Sequence changes in a 78-residue minibinder against a DUF3253 domain-containing protein

The starting design is a 78-residue minibinder with three helices, aimed at a DUF3253 domain-containing protein from Micrococcaceae. How it sits on the target is unsettled: the model gives it no confident placement, so no starting contact can be relied on. Its sequence still shows its character. The first helix is crowded with acidic residues, while the target is rich in arginine. All structures here are modelled, and whether a change helps or hurts binding is likewise a computed prediction that no experiment has tested.

Target sequence: MGERIRATIRSLLSHRANTSICPSDVARIVGGPDEGWRKCMGQVRQIAAALAVQGEVVATQNGEPVEADGVKGPIRIRRRHPGE

Starting binder sequence: QEFSEDDQAVIDDLSDEFVAFYRRSKNKRSALRDFIRWVREQYGDVLSPRLLRRIIRRLRRTAVREAAANGGGEEEAA

Modelled complex:
Amino acid sequence: MGERIRATIRSLLSHRANTSICPSDVARIVGGPDEGWRKCMGQVRQIAAALAVQGEVVATQNGEPVEADGVKGPIRIRRRHPGE
Amino acid sequence: QEFSEDDQAVIDDLSDEFVAFYRRSKNKRSALRDFIRWVREQYGDVLSPRLLRRIIRRLRRTAVREAAANGGGEEEAA
Repeated sequence: MGERIRATIRSLLSHRANTSICPSDVARIVGGPDEGWRKCMGQVRQIAAALAVQGEVVATQNGEPVEADGVKGPIRIRRRHPGE
Repeated sequence: QEFSEDDQAVIDDLSDEFVAFYRRSKNKRSALRDFIRWVREQYGDVLSPRLLRRIIRRLRRTAVREAAANGGGEEEAA
């Protein structure tokens, strides 16, 4: 499950038009159109947080960097900018 | 112009989700169209056009395989 989530985050963020994505974009690909995707939302946030520790992505809320699995409410996941 | 391993995982995930969707669909004849519409509505702005076309091509092949399995048409003449 975690490897599928990481691959999905990387694939979506490789698209040049995506400045950011949300955890549900990832979860719905992995879990499909049914309600099953809701069960993996916590794992998506955990994987995004791990990728952020590794310096690959940044999770944001209202434009500010946050820890993806440590805040309430909607977040965005984006590529880490050069020099960041 | 090859797809990355990450892109291939996305293609595989959506194909697997389509199989599950097809098998529970009450209308098998519209299942592929309905699933493609869902993909476009949910992800038309986050999937590259090239990746989306590859996904649709894969889903069409998967639908043919599922229809053959569902209709008992998996046997073939030697």

Each candidate below is built from the running best at that point and compared with it. A mutation is carried forward only when its candidate becomes the new running best.

1. Candidate 1 carries L47I, in the loop between the binder's second and third helices. It underperforms the starting design in silico, so Leu47 stays. The two side chains are equally greasy and differ only in where they branch. Neither version is placed confidently on the target, so the contacts offer no explanation for the drop.

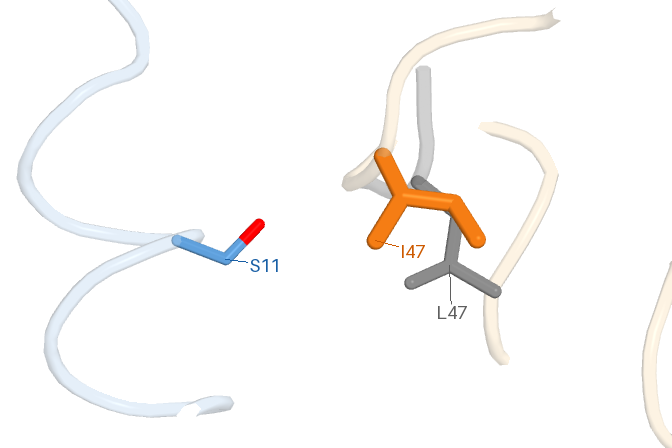
Close-up of L47I, with the old side chain in gray, the new one in orange and target residue Ser11 in blue; the old binder is laid onto the new pose. The close-ups each come from a single predicted structure, whose polar contacts are dashed; only those that persist from model to model count as bonds in the text.

2. Candidate 2 carries D13A, midway along the binder's first helix. Computed binding goes up by a large margin, and this becomes the running best. Asp13 had no dependable placement; Ala13 sits against Arg4 of the target in a pose the model now trusts. Losing an acid that faces an arginine might seem costly, but a small, uncharged side chain probably fits more easily into a close helix contact.

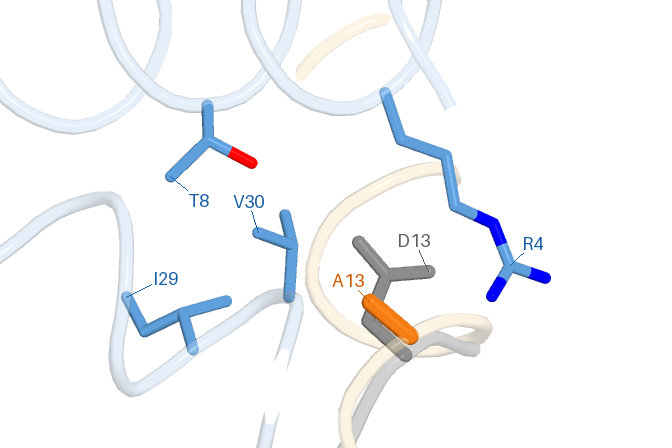
Close-up of D13A, with target residues Arg4, Thr8, Ile29 and Val30.

3. Candidate 3 carries D6F, near the start of the first helix. It is predicted to weaken binding severely, and the running best keeps Asp6. In that design Asp6 rests against Ala7, Arg10 and Ser11 of the target. With Phe6 the confident placement disappears. The likely problem is a large, nonpolar ring where a compact, polar side chain had fitted beside Arg10 and Ser11.

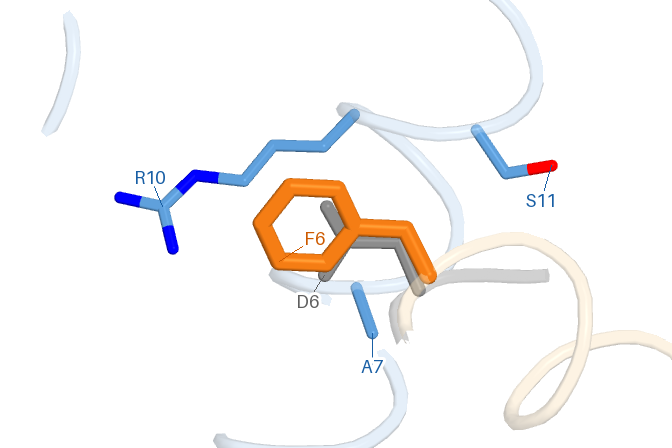
Close-up of D6F, with target residues Ala7, Arg10 and Ser11.

4. Candidate 4 carries D12Q, on the first helix. By the model, it is about as likely to bind as the running best, which is left unchanged. Asp12 makes only slight contact with the target's Arg4, and Gln12 does the same. Removing the negative charge matters little here, presumably because the side chain has so small a part in the interface.

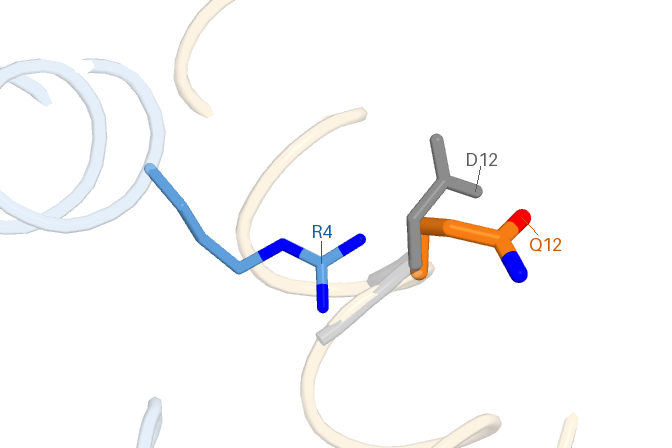
Close-up of D12Q, with target residue Arg4.

5. Candidate 5 carries D16I, one helical turn beyond position 12. The mutation is expected to reduce affinity, and Asp16 is retained. Asp16 forms a salt bridge with Arg4 of the target; Ile16 merely grazes that arginine. An uncharged, nonpolar side chain cannot replace the charge pairing, which probably accounts for the loss.

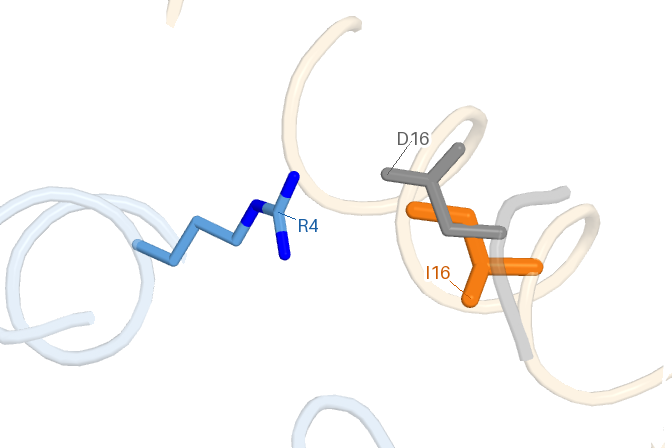
Close-up of D16I, with target residue Arg4.

6. Candidate 6 carries D12E, which keeps the negative charge at position 12 but lengthens the side chain. No meaningful change in binding is predicted, so the running best stands. Glu12 touches the target's Arg4 as lightly as Asp12 did. Taken with D12Q, this suggests that neither charge nor modest extra length counts for much at this position.

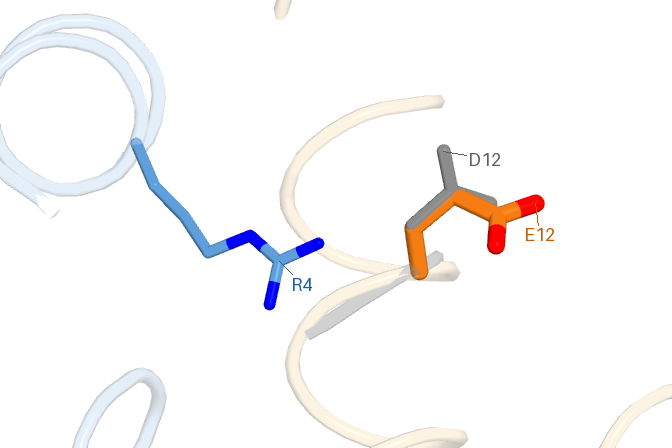
Close-up of D12E, with target residue Arg4.

7. Candidate 7 carries D7S, in the first turns of the first helix. It is far less likely to bind, by the model, and Asp7 remains in the running best. Asp7 hydrogen-bonds to Ser11 of the target, whereas Ser7 has no confident placement. Serine can also hydrogen-bond, but it is shorter and carries no charge, so it is probably a poor stand-in for the acid.

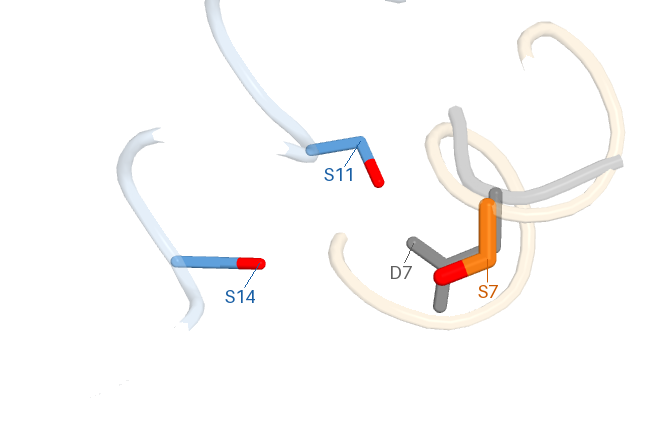
Close-up of D7S, with target residues Ser11 and Ser14.

8. Candidate 8 combines D7N, on the first helix, with L51G, on the third. Together they underperform the running best by a wide margin in silico, and neither is kept. The hydrogen bond from Asp7 to the target's Ser11 is no longer seen, nor is Leu51's slight contact with the same serine. Asparagine is close to aspartate in size but lacks its charge, a plausible weakness. Even so, the pair cannot show how much of the damage comes from L51G.

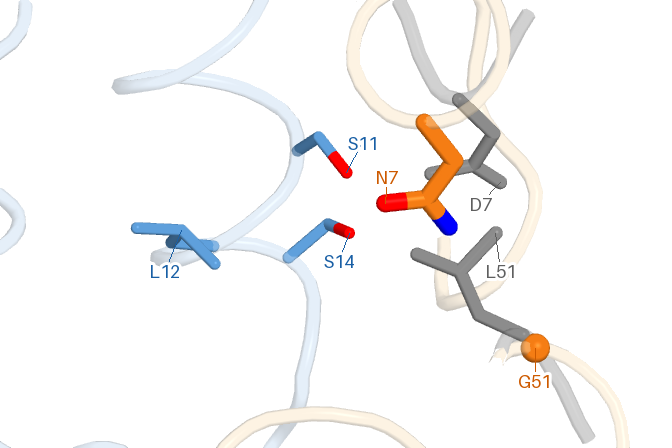
Close-up of D7N and L51G, with target residues Ser11, Leu12 and Ser14; the variant is laid onto the earlier design's pose.

9. Candidate 9 combines D7L and D12E, both on the first helix. Computed binding goes down sharply, and the running best is unchanged. Asp7's hydrogen bond to the target's Ser11 is lost, and position 12 no longer has a confident contact with Arg4. Because D12E alone made almost no difference, D7L is the likelier cause: leucine offers neither a charge nor a hydrogen-bonding side chain.

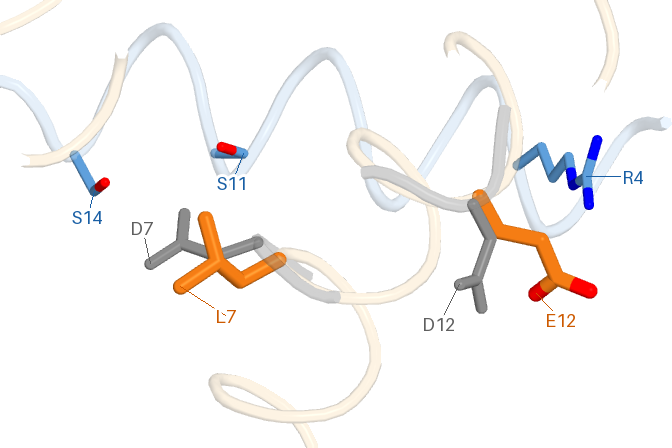
Close-up of D7L and D12E, with target residues Arg4, Ser11 and Ser14.

10. Candidate 10 combines D16W, on the first helix, with W38V, on the second. The pair is predicted to leave binding roughly where it was, and neither mutation is adopted. Trp16 gives up the salt bridge with Arg4 of the target but lies against that residue instead. Val38 keeps contact with Pro33 and loses Arg28 and Gly32, which the larger Trp38 also reached. Elsewhere, the binder's Tyr43 gains a side-chain hydrogen bond to the backbone of Arg28, while Val10 loses Ile29, Ala13 loses Arg4 and Glu17 loses Val30. Gains and losses may offset one another, but the separate effects stay hidden.

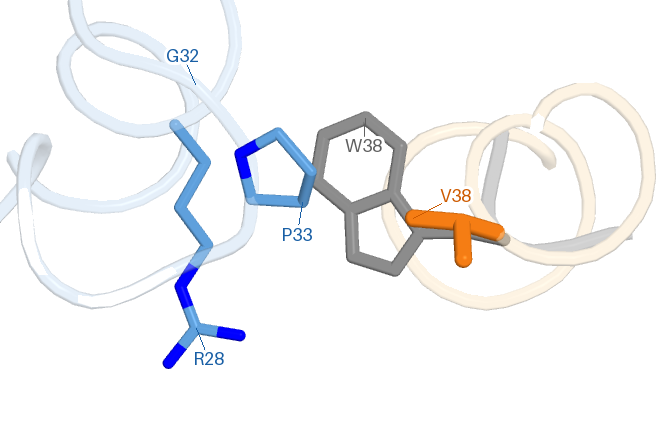
Close-up of W38V, with target residues Arg28, Gly32 and Pro33.

11. Candidate 11 carries D7Y, which puts a large aromatic residue at position 7. The model expects it to reduce affinity greatly, and Asp7 is kept. The hydrogen bond to the target's Ser11 goes, and Tyr7 has no confident placement. Tyrosine has a hydroxyl group but no negative charge, and it is much bulkier than aspartate. As with the other replacements here, the missing charge is a reasonable suspect.

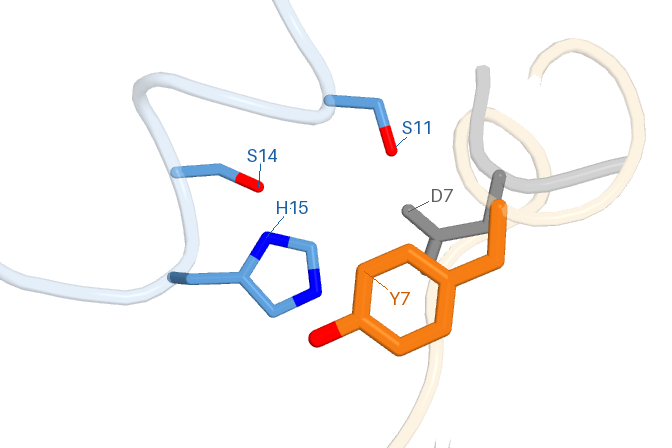
Close-up of D7Y, with target residues Ser11, Ser14 and His15.

12. Candidate 12 carries Q42Y, on the second helix. It outperforms the running best in silico and takes its place. Gln42 hydrogen-bonds to Arg28 of the target; Tyr42 packs against the same residue instead. A broad aromatic ring can lie well against an arginine side chain, and that contact may be worth more than the single hydrogen bond it replaces.

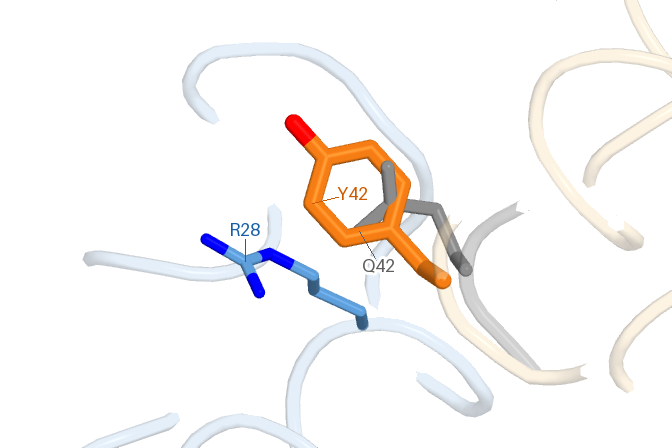
Close-up of Q42Y, with target residue Arg28.

13. Candidate 13 carries D6N, which removes the charge at position 6 with little change in size. Predicted binding is essentially level with the running best, so Asp6 stays. Asn6 rests against the same three target residues as before: Ala7, Arg10 and Ser11. The result suggests that a compact, polar shape matters more here than a negative charge.

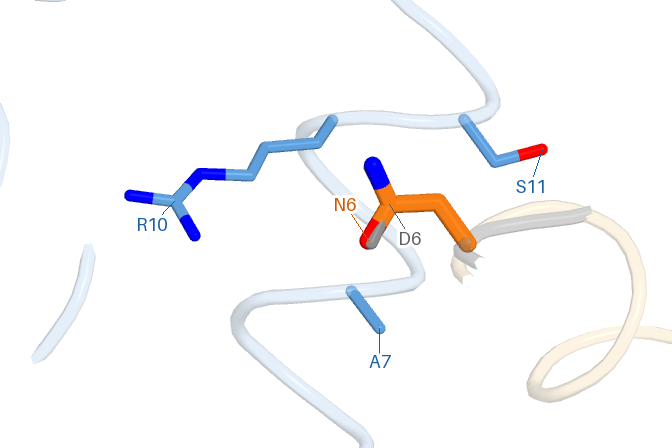
Close-up of D6N, with target residues Ala7, Arg10 and Ser11.

14. Candidate 14 combines A9G and D16N, both on the first helix. It is predicted to weaken binding drastically, and the running best keeps both original residues. Ala9 only lightly touches Arg4 and Ala7 of the target, while Asp16 forms the salt bridge with Arg4. Neither replacement has a confident contact. Asn16 lacks the charge needed for that bridge, which is one likely contributor, but glycine can also loosen a helix, and the pair does not separate the two.

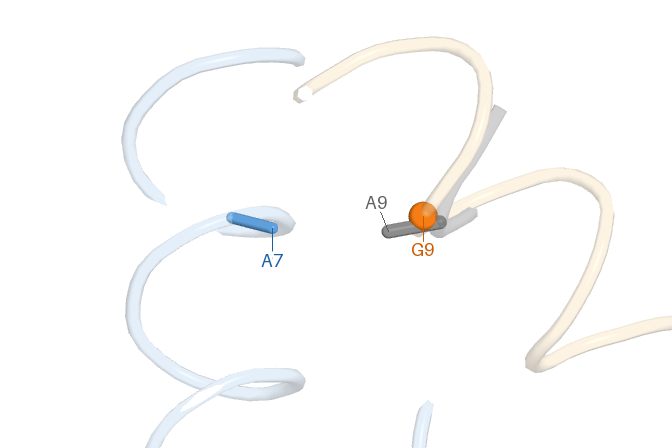
Close-up of A9G, with target residue Ala7.

15. Candidate 15 combines V10A and F21Y, near the middle and the end of the first helix. By the model, this pair is much less likely to bind, and it is not carried forward. Val10 packs against Thr8 and Ile29 of the target, and Phe21 against Pro33; both contacts vanish from the confident picture. Alanine leaves less nonpolar surface to meet Ile29, while tyrosine adds a polar group beside Pro33. Either change could be responsible.

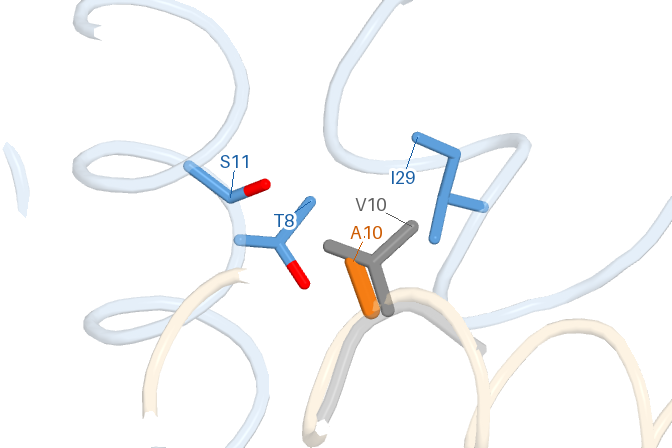
Close-up of V10A, with target residues Thr8, Ser11 and Ile29.

16. Candidate 16 combines A13M and D16W, neighbors on the first helix. Computed affinity falls, and the running best holds. Met13 still packs against the target's Arg4 but exchanges Ile29 for Val30, while Trp16 replaces a salt bridge to Arg4 with packing. Val10 and Leu14 both lose Ile29, and Glu17 loses Val30. The longer methionine may crowd the neighbors that share this patch, though the part played by D16W cannot be separated.

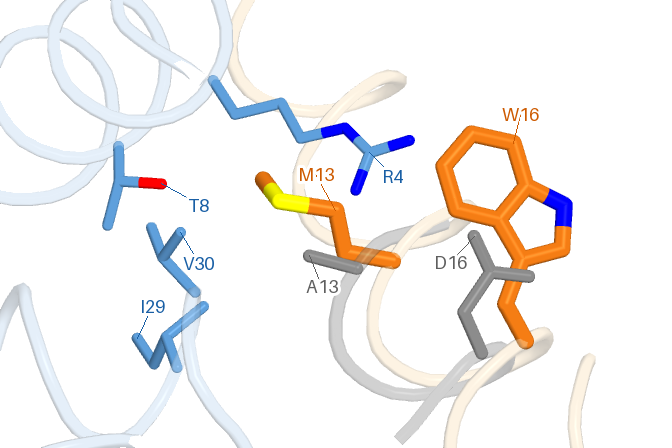
Close-up of A13M and D16W, with target residues Arg4, Thr8, Ile29 and Val30.

17. Candidate 17 combines D6S, on the first helix, with L47Y, in the loop after the second. Together they are expected to cut affinity heavily, and neither is retained. Ser6 keeps Ser11 of the target but loses Ala7 and Arg10, perhaps because it is too short. Tyr47 gains firm packing on Leu12 and His15, where Leu47 had only brushed Leu12. Nearby, Tyr43 loses Asp25, Val46 loses a backbone hydrogen bond to Asn18, and Ser48 loses His15. New contacts at one position thus come with losses around it, and the blame cannot be divided.

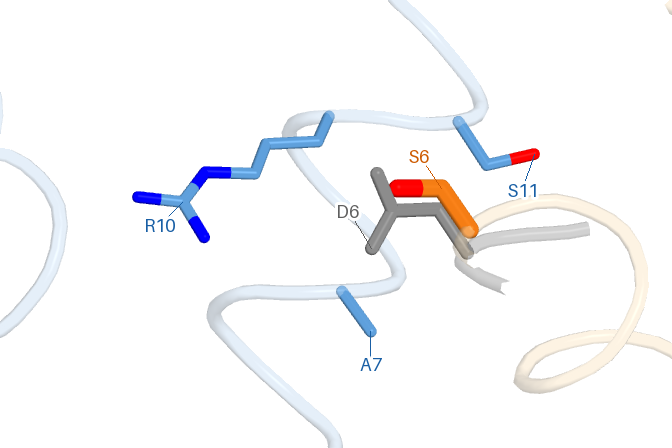
Close-up of D6S, with target residues Ala7, Arg10 and Ser11.

18. Candidate 18 carries Y43H, on the second helix. The mutation is predicted to strengthen binding, and His43 enters the running best. The contacts do not explain why. Tyr43's side chain hydrogen-bonds to the backbone of Asp25 and Ile29 of the target and packs against Asp25, Arg28 and Ile29; His43 keeps only the packing on Arg28 and Ile29. Glu17 also loses its contact with Val30.

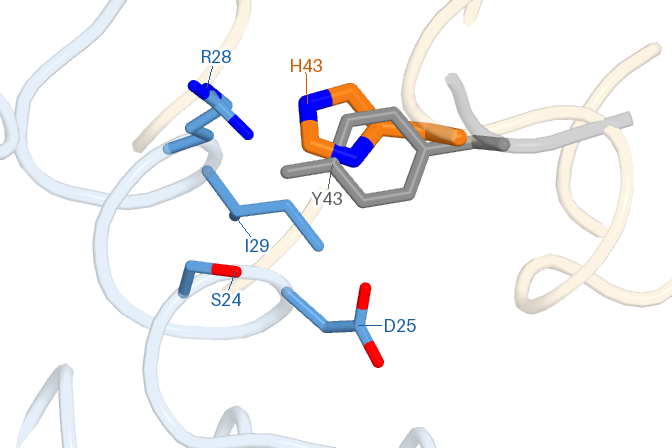
Close-up of Y43H, with target residues Ser24, Asp25, Arg28 and Ile29.

19. Candidate 19 combines H43L, on the second helix, with V64R, on the third. The pair outperforms the running best in silico and replaces it. Leu43 packs against Asp25 and Ile29 of the target, giving up the histidine's contact with Arg28. Glu17 regains Val30, and Val46 now reaches Asp25. A nonpolar leucine should suit Ile29 well. Position 64 has no steady target contact before or after, so any contribution from Arg64 is unexplained and cannot be ruled out.

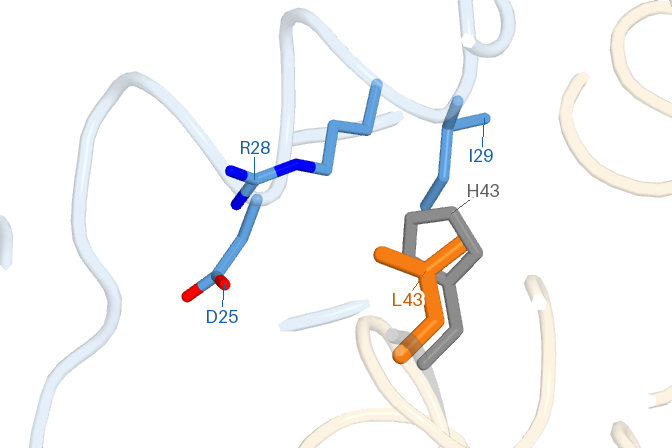
Close-up of H43L, with target residues Asp25, Arg28 and Ile29.

Candidate 19 is the overall best. It differs from the starting design by D13A, Q42Y, Y43L and V64R, and its predicted binding is far stronger, with a confidently modelled interface.

Final binder sequence: QEFSEDDQAVIDALSDEFVAFYRRSKNKRSALRDFIRWVREYLGDVLSPRLLRRIIRRLRRTARREAAANGGGEEEAA

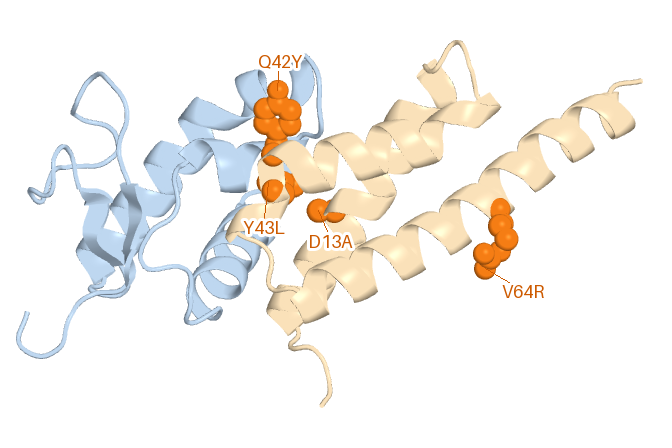
The whole final complex, with the target in pale blue, the binder in pale orange and the side chains that differ from the start as orange spheres.

What this target wants from a binder

The predictions favor a first helix that brings both acidic and nonpolar side chains to the target. Position 7 gives the clearest signal: Asp7 hydrogen-bonds to Ser11, and serine, asparagine, leucine and tyrosine all coincide with large predicted losses, although asparagine and leucine were tested in pairs. Position 6 favors a compact, polar residue. Aspartate and asparagine are nearly equivalent, phenylalanine is strongly disfavored, and serine remains uncertain because it arrived with L47Y. At position 16 an acid that pairs with Arg4 looks best. Isoleucine alone is worse, while tryptophan and asparagine were seen only in combinations, one of which broke even. Position 12 tolerates change.

Between these acids, the helix needs side chains that fit around Ile29. Small Ala13 is favored over aspartate, and methionine looks doubtful. Val10 packs on Thr8 and Ile29, and Phe21 on Pro33; trimming the first while adding a hydroxyl to the second is predicted to be very costly, with the shares unknown. Leu14, Glu17 and Arg24 also take part, the last through a salt bridge with Asp34, but none of them was varied.

On the second helix, an aromatic residue at position 42 is favored against Arg28. Position 43 accepts tyrosine, histidine and leucine, with leucine in the best design, though its advantage is not isolated from V64R. Phe35 and Trp38 pack around Pro33; Phe35 was never tested, and the one change to Trp38 came with another mutation. In the following loop, Leu47 is best left alone on present evidence: isoleucine is predicted to be worse, and tyrosine appeared only in a poor pair.

The main things to avoid, as far as these predictions go, are removing the acid at position 7, placing a bulky nonpolar ring at position 6, and giving up the charge at position 16 without a compensating contact. New packing alone is no guarantee of a better design, since several candidates gained it while losing contacts nearby.